The target was VPS10 domain-containing receptor SorCS2-like isoform X1 from Ictalurus furcatus.

Target sequence: MESTRLSCCSWTKRRERKCTRLFLVPLQEVHLEVVPIAGRKQEVNLTAVVLPEDSNLTVFYWWIGAELQPRLTLENSIRTSFSEEGEISVAVQASNGRSTVQDSKTVRVYDHFQVIPLSFSPNLDRFNLNIPEWREDVGDVVTRMLAKITGLPQDSMVTMVKPGLPTRADLYVMPTGYTPTTRSGFADKRVFSIKPALRE

Starting nanobody, numbered sequentially rather than by an antibody scheme: DVQLVESGGGLVQAGGSLGLSCAASGTINRVLNVGWYRQAPGKQREMVATSTGRGGTNYADSAKGRFTISRDNAKNTVYLQMNSLKPEDTAVYYCNYRAFPSGQPLENYWGQGTQVTVSS

Predicted structure:
Amino acid sequence: MESTRLSCCSWTKRRERKCTRLFLVPLQEVHLEVVPIAGRKQEVNLTAVVLPEDSNLTVFYWWIGAELQPRLTLENSIRTSFSEEGEISVAVQASNGRSTVQDSKTVRVYDHFQVIPLSFSPNLDRFNLNIPEWREDVGDVVTRMLAKITGLPQDSMVTMVKPGLPTRADLYVMPTGYTPTTRSGFADKRVFSIKPALRE
Amino acid sequence: DVQLVESGGGLVQAGGSLGLSCAASGTINRVLNVGWYRQAPGKQREMVATSTGRGGTNYADSAKGRFTISRDNAKNTVYLQMNSLKPEDTAVYYCNYRAFPSGQPLENYWGQGTQVTVSS
Repeated sequence: MESTRLSCCSWTKRRERKCTRLFLVPLQEVHLEVVPIAGRKQEVNLTAVVLPEDSNLTVFYWWIGAELQPRLTLENSIRTSFSEEGEISVAVQASNGRSTVQDSKTVRVYDHFQVIPLSFSPNLDRFNLNIPEWREDVGDVVTRMLAKITGLPQDSMVTMVKPGLPTRADLYVMPTGYTPTTRSGFADKRVFSIKPALRE
Repeated sequence: DVQLVESGGGLVQAGGSLGLSCAASGTINRVLNVGWYRQAPGKQREMVATSTGRGGTNYADSAKGRFTISRDNAKNTVYLQMNSLKPEDTAVYYCNYRAFPSGQPLENYWGQGTQVTVSS
């Protein structure tokens, strides 16, 4: 682990010299956390998880969709909303003066969608690595399995696995991948009945 | 260094169509976002249409259903097909590329702009 030492010194009115050593550790990576699906004008959190965890000297530049300028914060999170349906890029740069790391995600914005909470067998907790890569991999697997089981298009669903234990996820179901029949409400029940299918 | 050149602007009657193009003079790696913005006199520049690196799109409400963004990666060119044009679409149209090359600062390129005028 490499570090850069910075010293700053100041004089007080009492002629006291104070020196503070600041240790800058190179940032290794940043992981942008954001919901994959959002509603129009829904307020969402963007969170930057920096490794190693040293945010005291870190500035965050947030590049949100089509905005002309980045937003700047000292905190590792920001709230925003999206006014247009479609797919929007979001990105964060974390910089501490010695190094800069960055990550990006897409958010699909819909007028309407459903969120269905998912629970997993406690046996999965034994394999929970609780890192972003693992959670993304599990989410992809769950989406593929649910698409096969339900017959819904895979691009109409996204699974976001939440950090921590016990393992939990949210299933997002969007209307663009599934169109209920115009003849009955049974199609609506199929979308809203995904939980019973998951038990099997 | 990368330069963006827009073309295709001009004068068109209301209800008509125009196709804009934006050619990049170099390779742009790890595109985060590419898009079209417009600015009418006395107004702030606003988004019209964007496309992510994977090709997902986003449109302003005023453009949705009438405008289509597309890309030709082999030619390093992005297009905006504008149909059913209205006088309020009159503006200078700019293209923009944003990229996050690995281990490098964000790259944010703008074109010079092309004038679109829609007569009633």

All structures and effects on binding described here were computational predictions, not experimental measurements.

## Design 1: L106Y

L106Y, in the binder's CDR3, scored below the starting sequence. The leucine had rested against target W63, whereas the tyrosine variant could not be placed reliably on the target. A larger, more rigid ring may have fitted poorly beside the tryptophan.

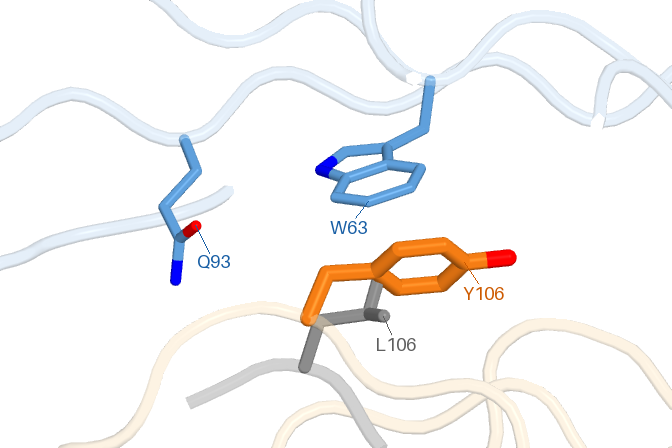
L106Y with target W63 and Q93, showing the old side chain in gray, the new one in orange and target residues in blue. Dashes in these pictures mark polar contacts in a single prediction; a bond that most other predictions lack is treated as absent in the text.

## Design 2: Q104N

Shortening a CDR3 amide with Q104N left predicted binding about the same, and the substitution was not kept. This position hydrogen-bonded to target Q102 through its backbone, so asparagine could preserve the interaction. Elsewhere, binder R54 lost its hydrogen bond to target T106 at no evident net cost.

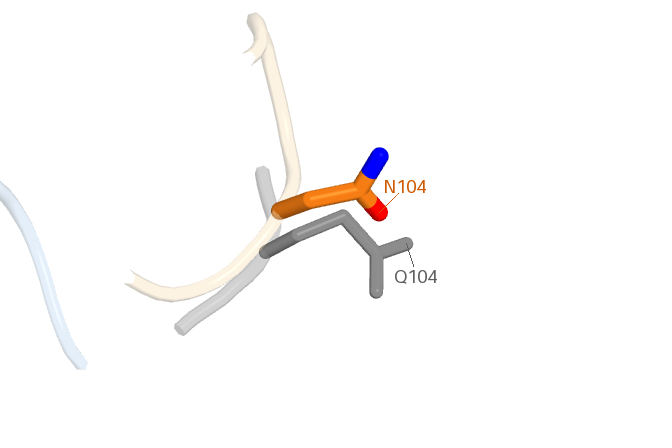
Close-up of the binder's Q104N substitution.

## Design 3: P101S

Predicted binding was weaker with P101S in CDR3. The proline backbone had hydrogen-bonded to target Q102, but no dependable complex emerged with serine. Proline restricts backbone rotation, so it may have held the loop in a shape suited to that bond.

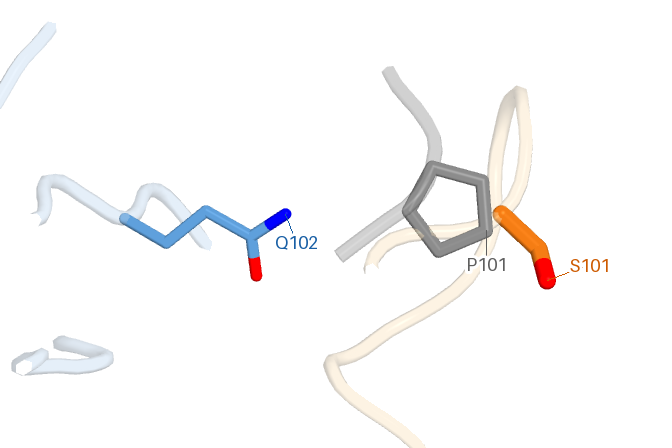
P101S beside target Q102.

## Design 4: L106D

The calculation disfavored L106D. In place of the leucine that lay against target W63, it put a short, charged side chain, and the binder's position became uncertain. Aspartate offers little nonpolar surface and is costly to remove from water, which probably made it a poor partner for the indole ring.

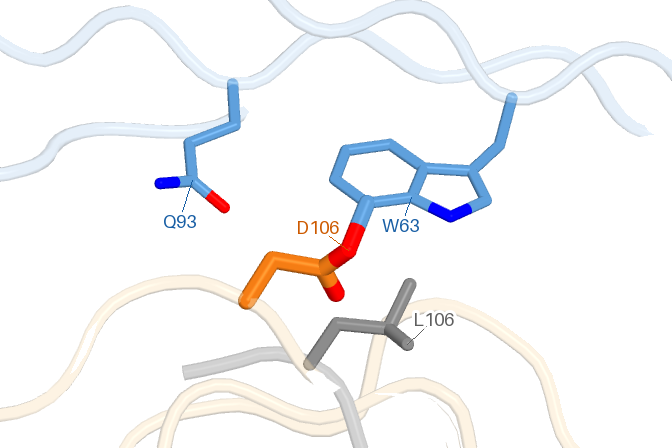
L106D near target W63 and Q93.

## Design 5: P101Y

P101Y was predicted to impair binding. As with serine, no reliable arrangement replaced the one in which the proline backbone bonded to target Q102. Similar results from a small residue and a large one suggested that the loss of proline itself was the problem.

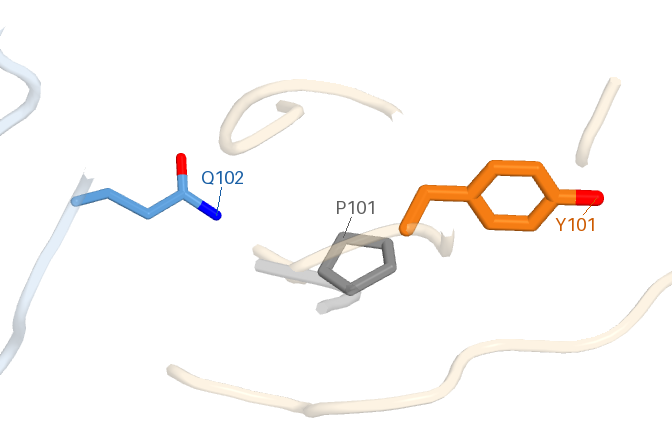
P101Y next to target Q102.

## Design 6: Q104D

Q104D scored above the starting design and gave the new parent sequence. Aspartate kept the backbone hydrogen bond to target Q102, while binder R54 lost its bond to target T106, just as with asparagine. Since the two side chains are nearly the same size, the negative charge may have made the difference, although no new contact accounted for the gain.

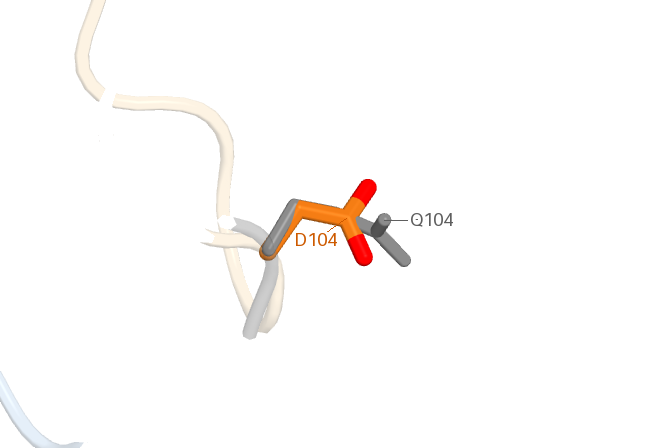
Close-up of the binder's Q104D substitution.

## Design 7: T52L

In CDR2, T52L made predicted binding much weaker than that of the parent sequence. Threonine had both hydrogen-bonded to target E87 and nestled against it, and the leucine variant found no convincing placement. Leucine is bulkier and lacks a hydroxyl, so it probably suited the space beside this carboxylate poorly.

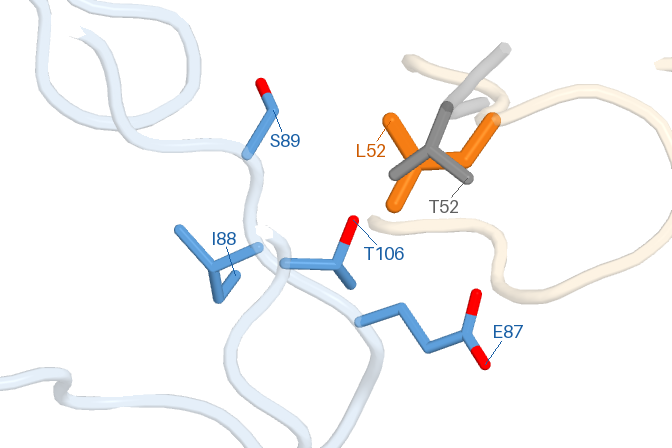
T52L with target E87, I88, S89 and T106.

## Design 8: L32I and F100Y

Combining L32I in CDR1 with F100Y in CDR3 was disfavored by the calculation. Binder L32 had made a backbone hydrogen bond to target S89 and leaned on S89 and A91, whereas isoleucine met target S104 instead. In the parent sequence, binder F100 covered target Q102, D103 and S104, but tyrosine retained only Q102.

Target S89 gained a hydrogen bond from binder N33 and packing from binder T52, apparently too little to compensate. Neither substitution could be blamed alone.

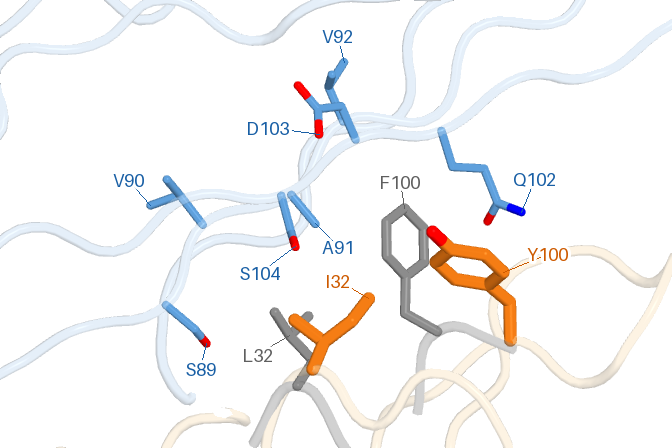
L32I and F100Y with target residues including S89, A91, Q102, D103 and S104.

## Design 9: N33H and P105T

N33H in CDR1 and P105T in CDR3 were together predicted to improve binding, and both joined Q104D in the parent sequence. Asparagine had only grazed target G65, A66 and S89, while histidine hydrogen-bonded to S89. Binder position 105 stayed peripheral, brushing target Q93 and Q102 as proline and only Q93 as threonine.

Binder D104 also gained a backbone hydrogen bond to target Q93. Meanwhile, binder L32 gave up its bond and packing with target S89, and binder N58 lost a bond to the backbone of target E85. Histidine's longer reach or a freer CDR3 backbone could have helped, but their contributions were not separated.

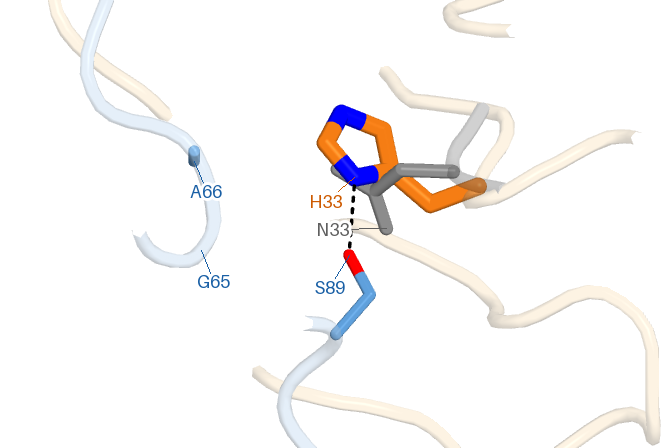
N33H with target G65, A66 and S89.

## Design 10: T52R and R54N

The CDR2 pair T52R and R54N scored far below the parent sequence and yielded no trustworthy complex. Binder R54 had no stable target partner by this stage, whereas binder T52 still bonded to and pressed against target E87. Arginine might seem a natural match for that glutamate, but this result and T52L both hinted that a large side chain did not fit. A contribution from R54N could not be excluded.

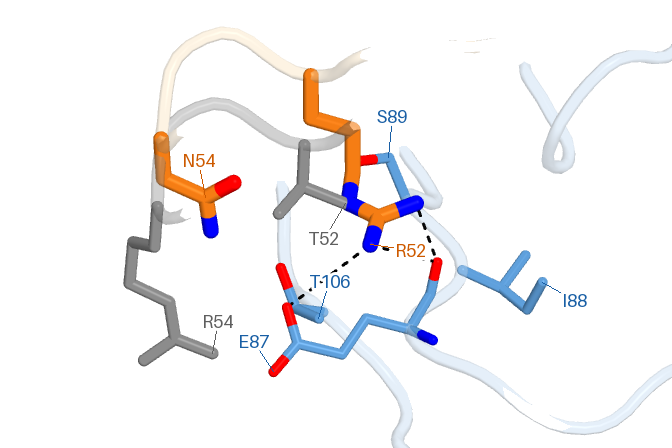
T52R and R54N with target E87, I88, S89 and T106.

## Design 11: T57H and N58R

With T57H and N58R in CDR2, predicted binding was far weaker. Histidine preserved threonine's backbone-to-backbone hydrogen bond with target E87. Arginine kept asparagine's packing against target I88, extended it to G86 and E87, and formed a salt bridge with target E84. These apparently richer contacts did not explain the result.

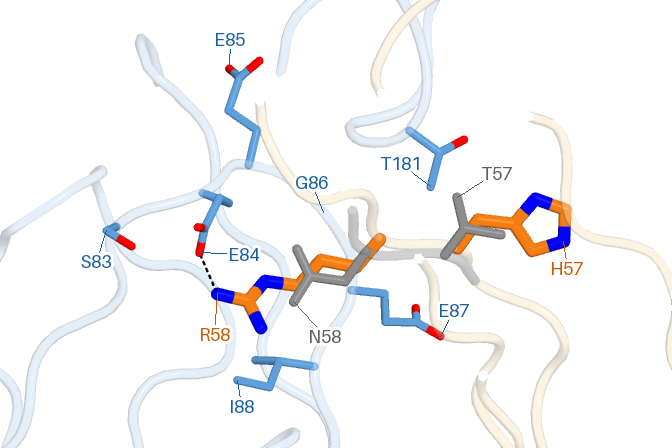
T57H and N58R with target residues including E84, G86, E87 and I88.

## Design 12: H33F and L106G

H33F with L106G was strongly disfavored by the calculation, and the binding geometry was left unresolved. Phenylalanine lacks the ring nitrogens available to binder H33 for hydrogen bonding with target S89, and glycine has no side chain to lay against target W63. Either loss, or both, could have been responsible.

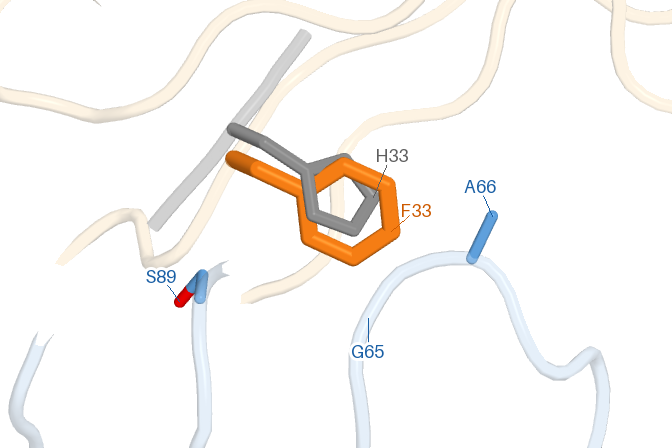
H33F near target G65, A66 and S89.

## Design 13: T57P

T57P made predicted binding stronger and was carried into the parent sequence. Proline has no amide hydrogen to donate, and the position lost its backbone bond with target E87, only skimming E85 and G86.

Its CDR2 neighbors took over. The backbone of binder G55 bonded to target E87, binder G56 paired backbone to backbone with that same residue, and binder N58 bonded to the backbone of target E84. Proline probably helped by setting the loop's shape.

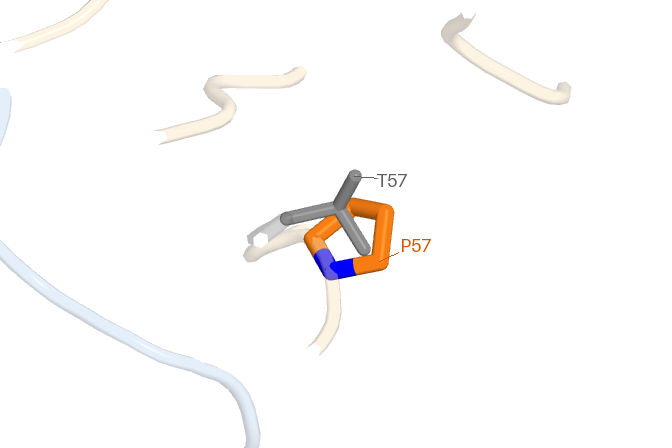
Close-up of the binder's T57P substitution.

## Design 14: L32I and P57L

L32I with P57L scored below the parent sequence. Isoleucine, like the leucine it replaced, made only glancing contact with target S89, A91 and S104. Binder L57 restored the backbone bond to target E87, and binder T52 gained packing against target T106, but the bonds that binder G55, G56 and N58 had acquired with proline disappeared. That reversal fitted a shaping role for proline, though L32I may also have mattered.

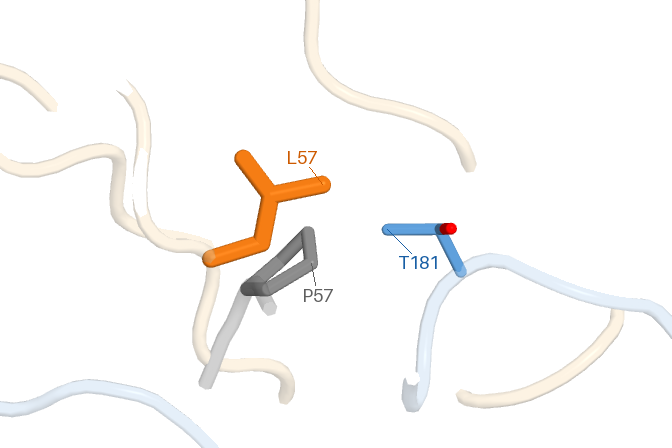
P57L with target T181.

## Design 15: F100L

F100L in CDR3 was predicted to impair binding severely. Phenylalanine had spanned target A91, Q93 and Q102, while leucine reached only Q102. Binder D104 also lost its packing along target T100, V101 and Q102. The broad, flat ring seemed both to cover the strand surface and to support the nearby loop in a way that a smaller hydrophobic group could not.

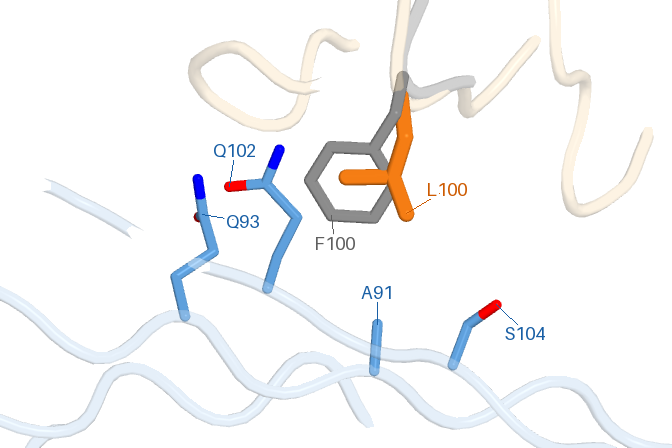
F100L with target A91, Q93, Q102 and S104.

## Design 16: L32F and P57A

When L32F was paired with P57A, predicted binding weakened. Phenylalanine engaged more closely than leucine had, lying against target A91 and S104 with a backbone hydrogen bond to S89, and binder N108 gained contact with target W63. Alanine recovered the backbone bond from binder position 57 to target E87, but binder T52, G55 and G56 all lost their bonds to that glutamate. The CDR2 losses may have outweighed the added packing.

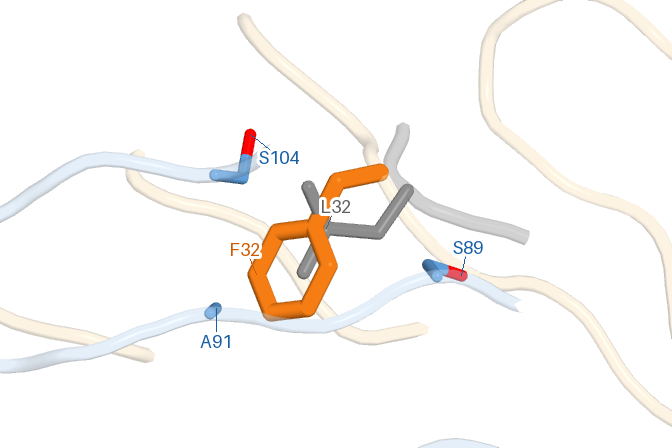
L32F beside target S89, A91 and S104.

## Design 17: L32N and L106V

L32N plus L106V scored far below the parent sequence, with no credible placement on the target. Binder L32 had touched target S89, A91 and S104 only lightly, while binder L106 sat against target W63. Valine may have been too short to maintain that packing, although the polar substitution in CDR1 could have shared the responsibility.

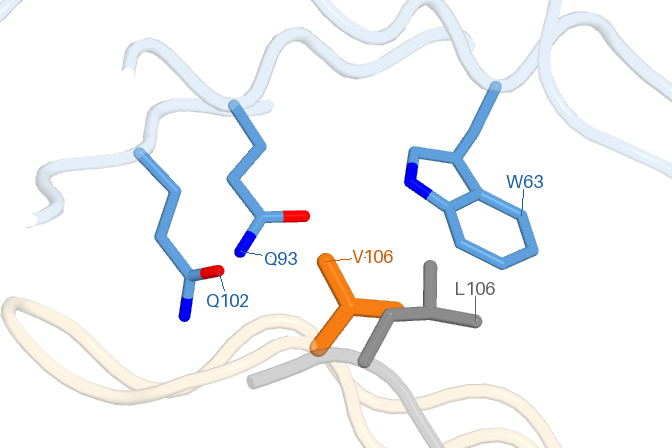
L106V with target W63, Q93 and Q102.

## Design 18: G55L

G55L in CDR2 was heavily disfavored by the calculation. The glycine backbone had hydrogen-bonded to target E87, and the leucine variant gave no well-defined complex. Glycine allows tight turns and close approach, so a bulky side chain may have distorted the loop or crowded the target.

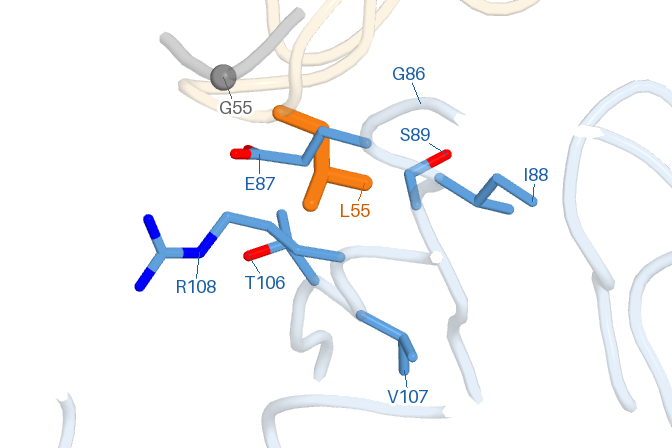
G55L overlaid on the parent sequence's pose, with target residues including G86, E87, I88 and T106.

## The final design and what the target favored

The best sequence was design 13, which carried N33H, T57P, Q104D and P105T. It scored far above the starting nanobody, and its interface was predicted with moderate confidence.

Final sequence: DVQLVESGGGLVQAGGSLGLSCAASGTINRVLHVGWYRQAPGKQREMVATSTGRGGPNYADSAKGRFTISRDNAKNTVYLQMNSLKPEDTAVYYCNYRAFPSGDTLENYWGQGTQVTVSS

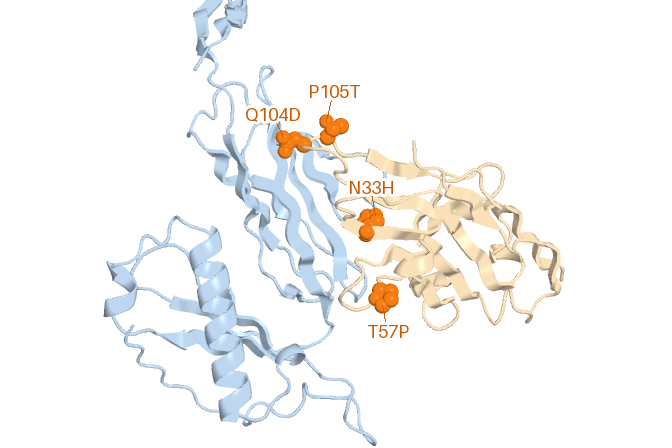
The whole final complex, with the target in pale blue, the binder in pale orange and side chains that differ from the start as orange spheres.

In CDR3, the predictions favored phenylalanine at binder position 100 across target A91, Q93 and Q102, proline at binder position 101, and leucine at 106 against target W63. Aspartate was preferred to either amide at binder position 104. In CDR1, they favored a histidine at 33 that could hydrogen-bond to target S89, though its benefit was seen only together with binder T105.

Around target E84 to I88, the predictions favored a compact CDR2 that presented its backbone for hydrogen bonding. In the binder, that meant a small hydroxyl-bearing residue at 52, glycine at 55 and proline at 57, with G56 and N58 retained. Other modelled contacts were never tested by substitution: binder R98 lay against target W63 and bonded to the backbone of G65 and E67, binder framework residues Y37, R45, M47 and W110 covered the target's A66 and L68 patch, and binder K64 formed a salt bridge with target E84.

The calculations argued against bulk at binder positions 52 and 55, replacing the prolines at 57 and 101, shrinking F100, and exchanging L106 for an aromatic, charged or smaller residue. Every design that altered binder L32 also scored lower, though always with another substitution present. Extra contacts, even a salt bridge, did not guarantee stronger predicted binding, and preserving loop shape appeared to matter at least as much.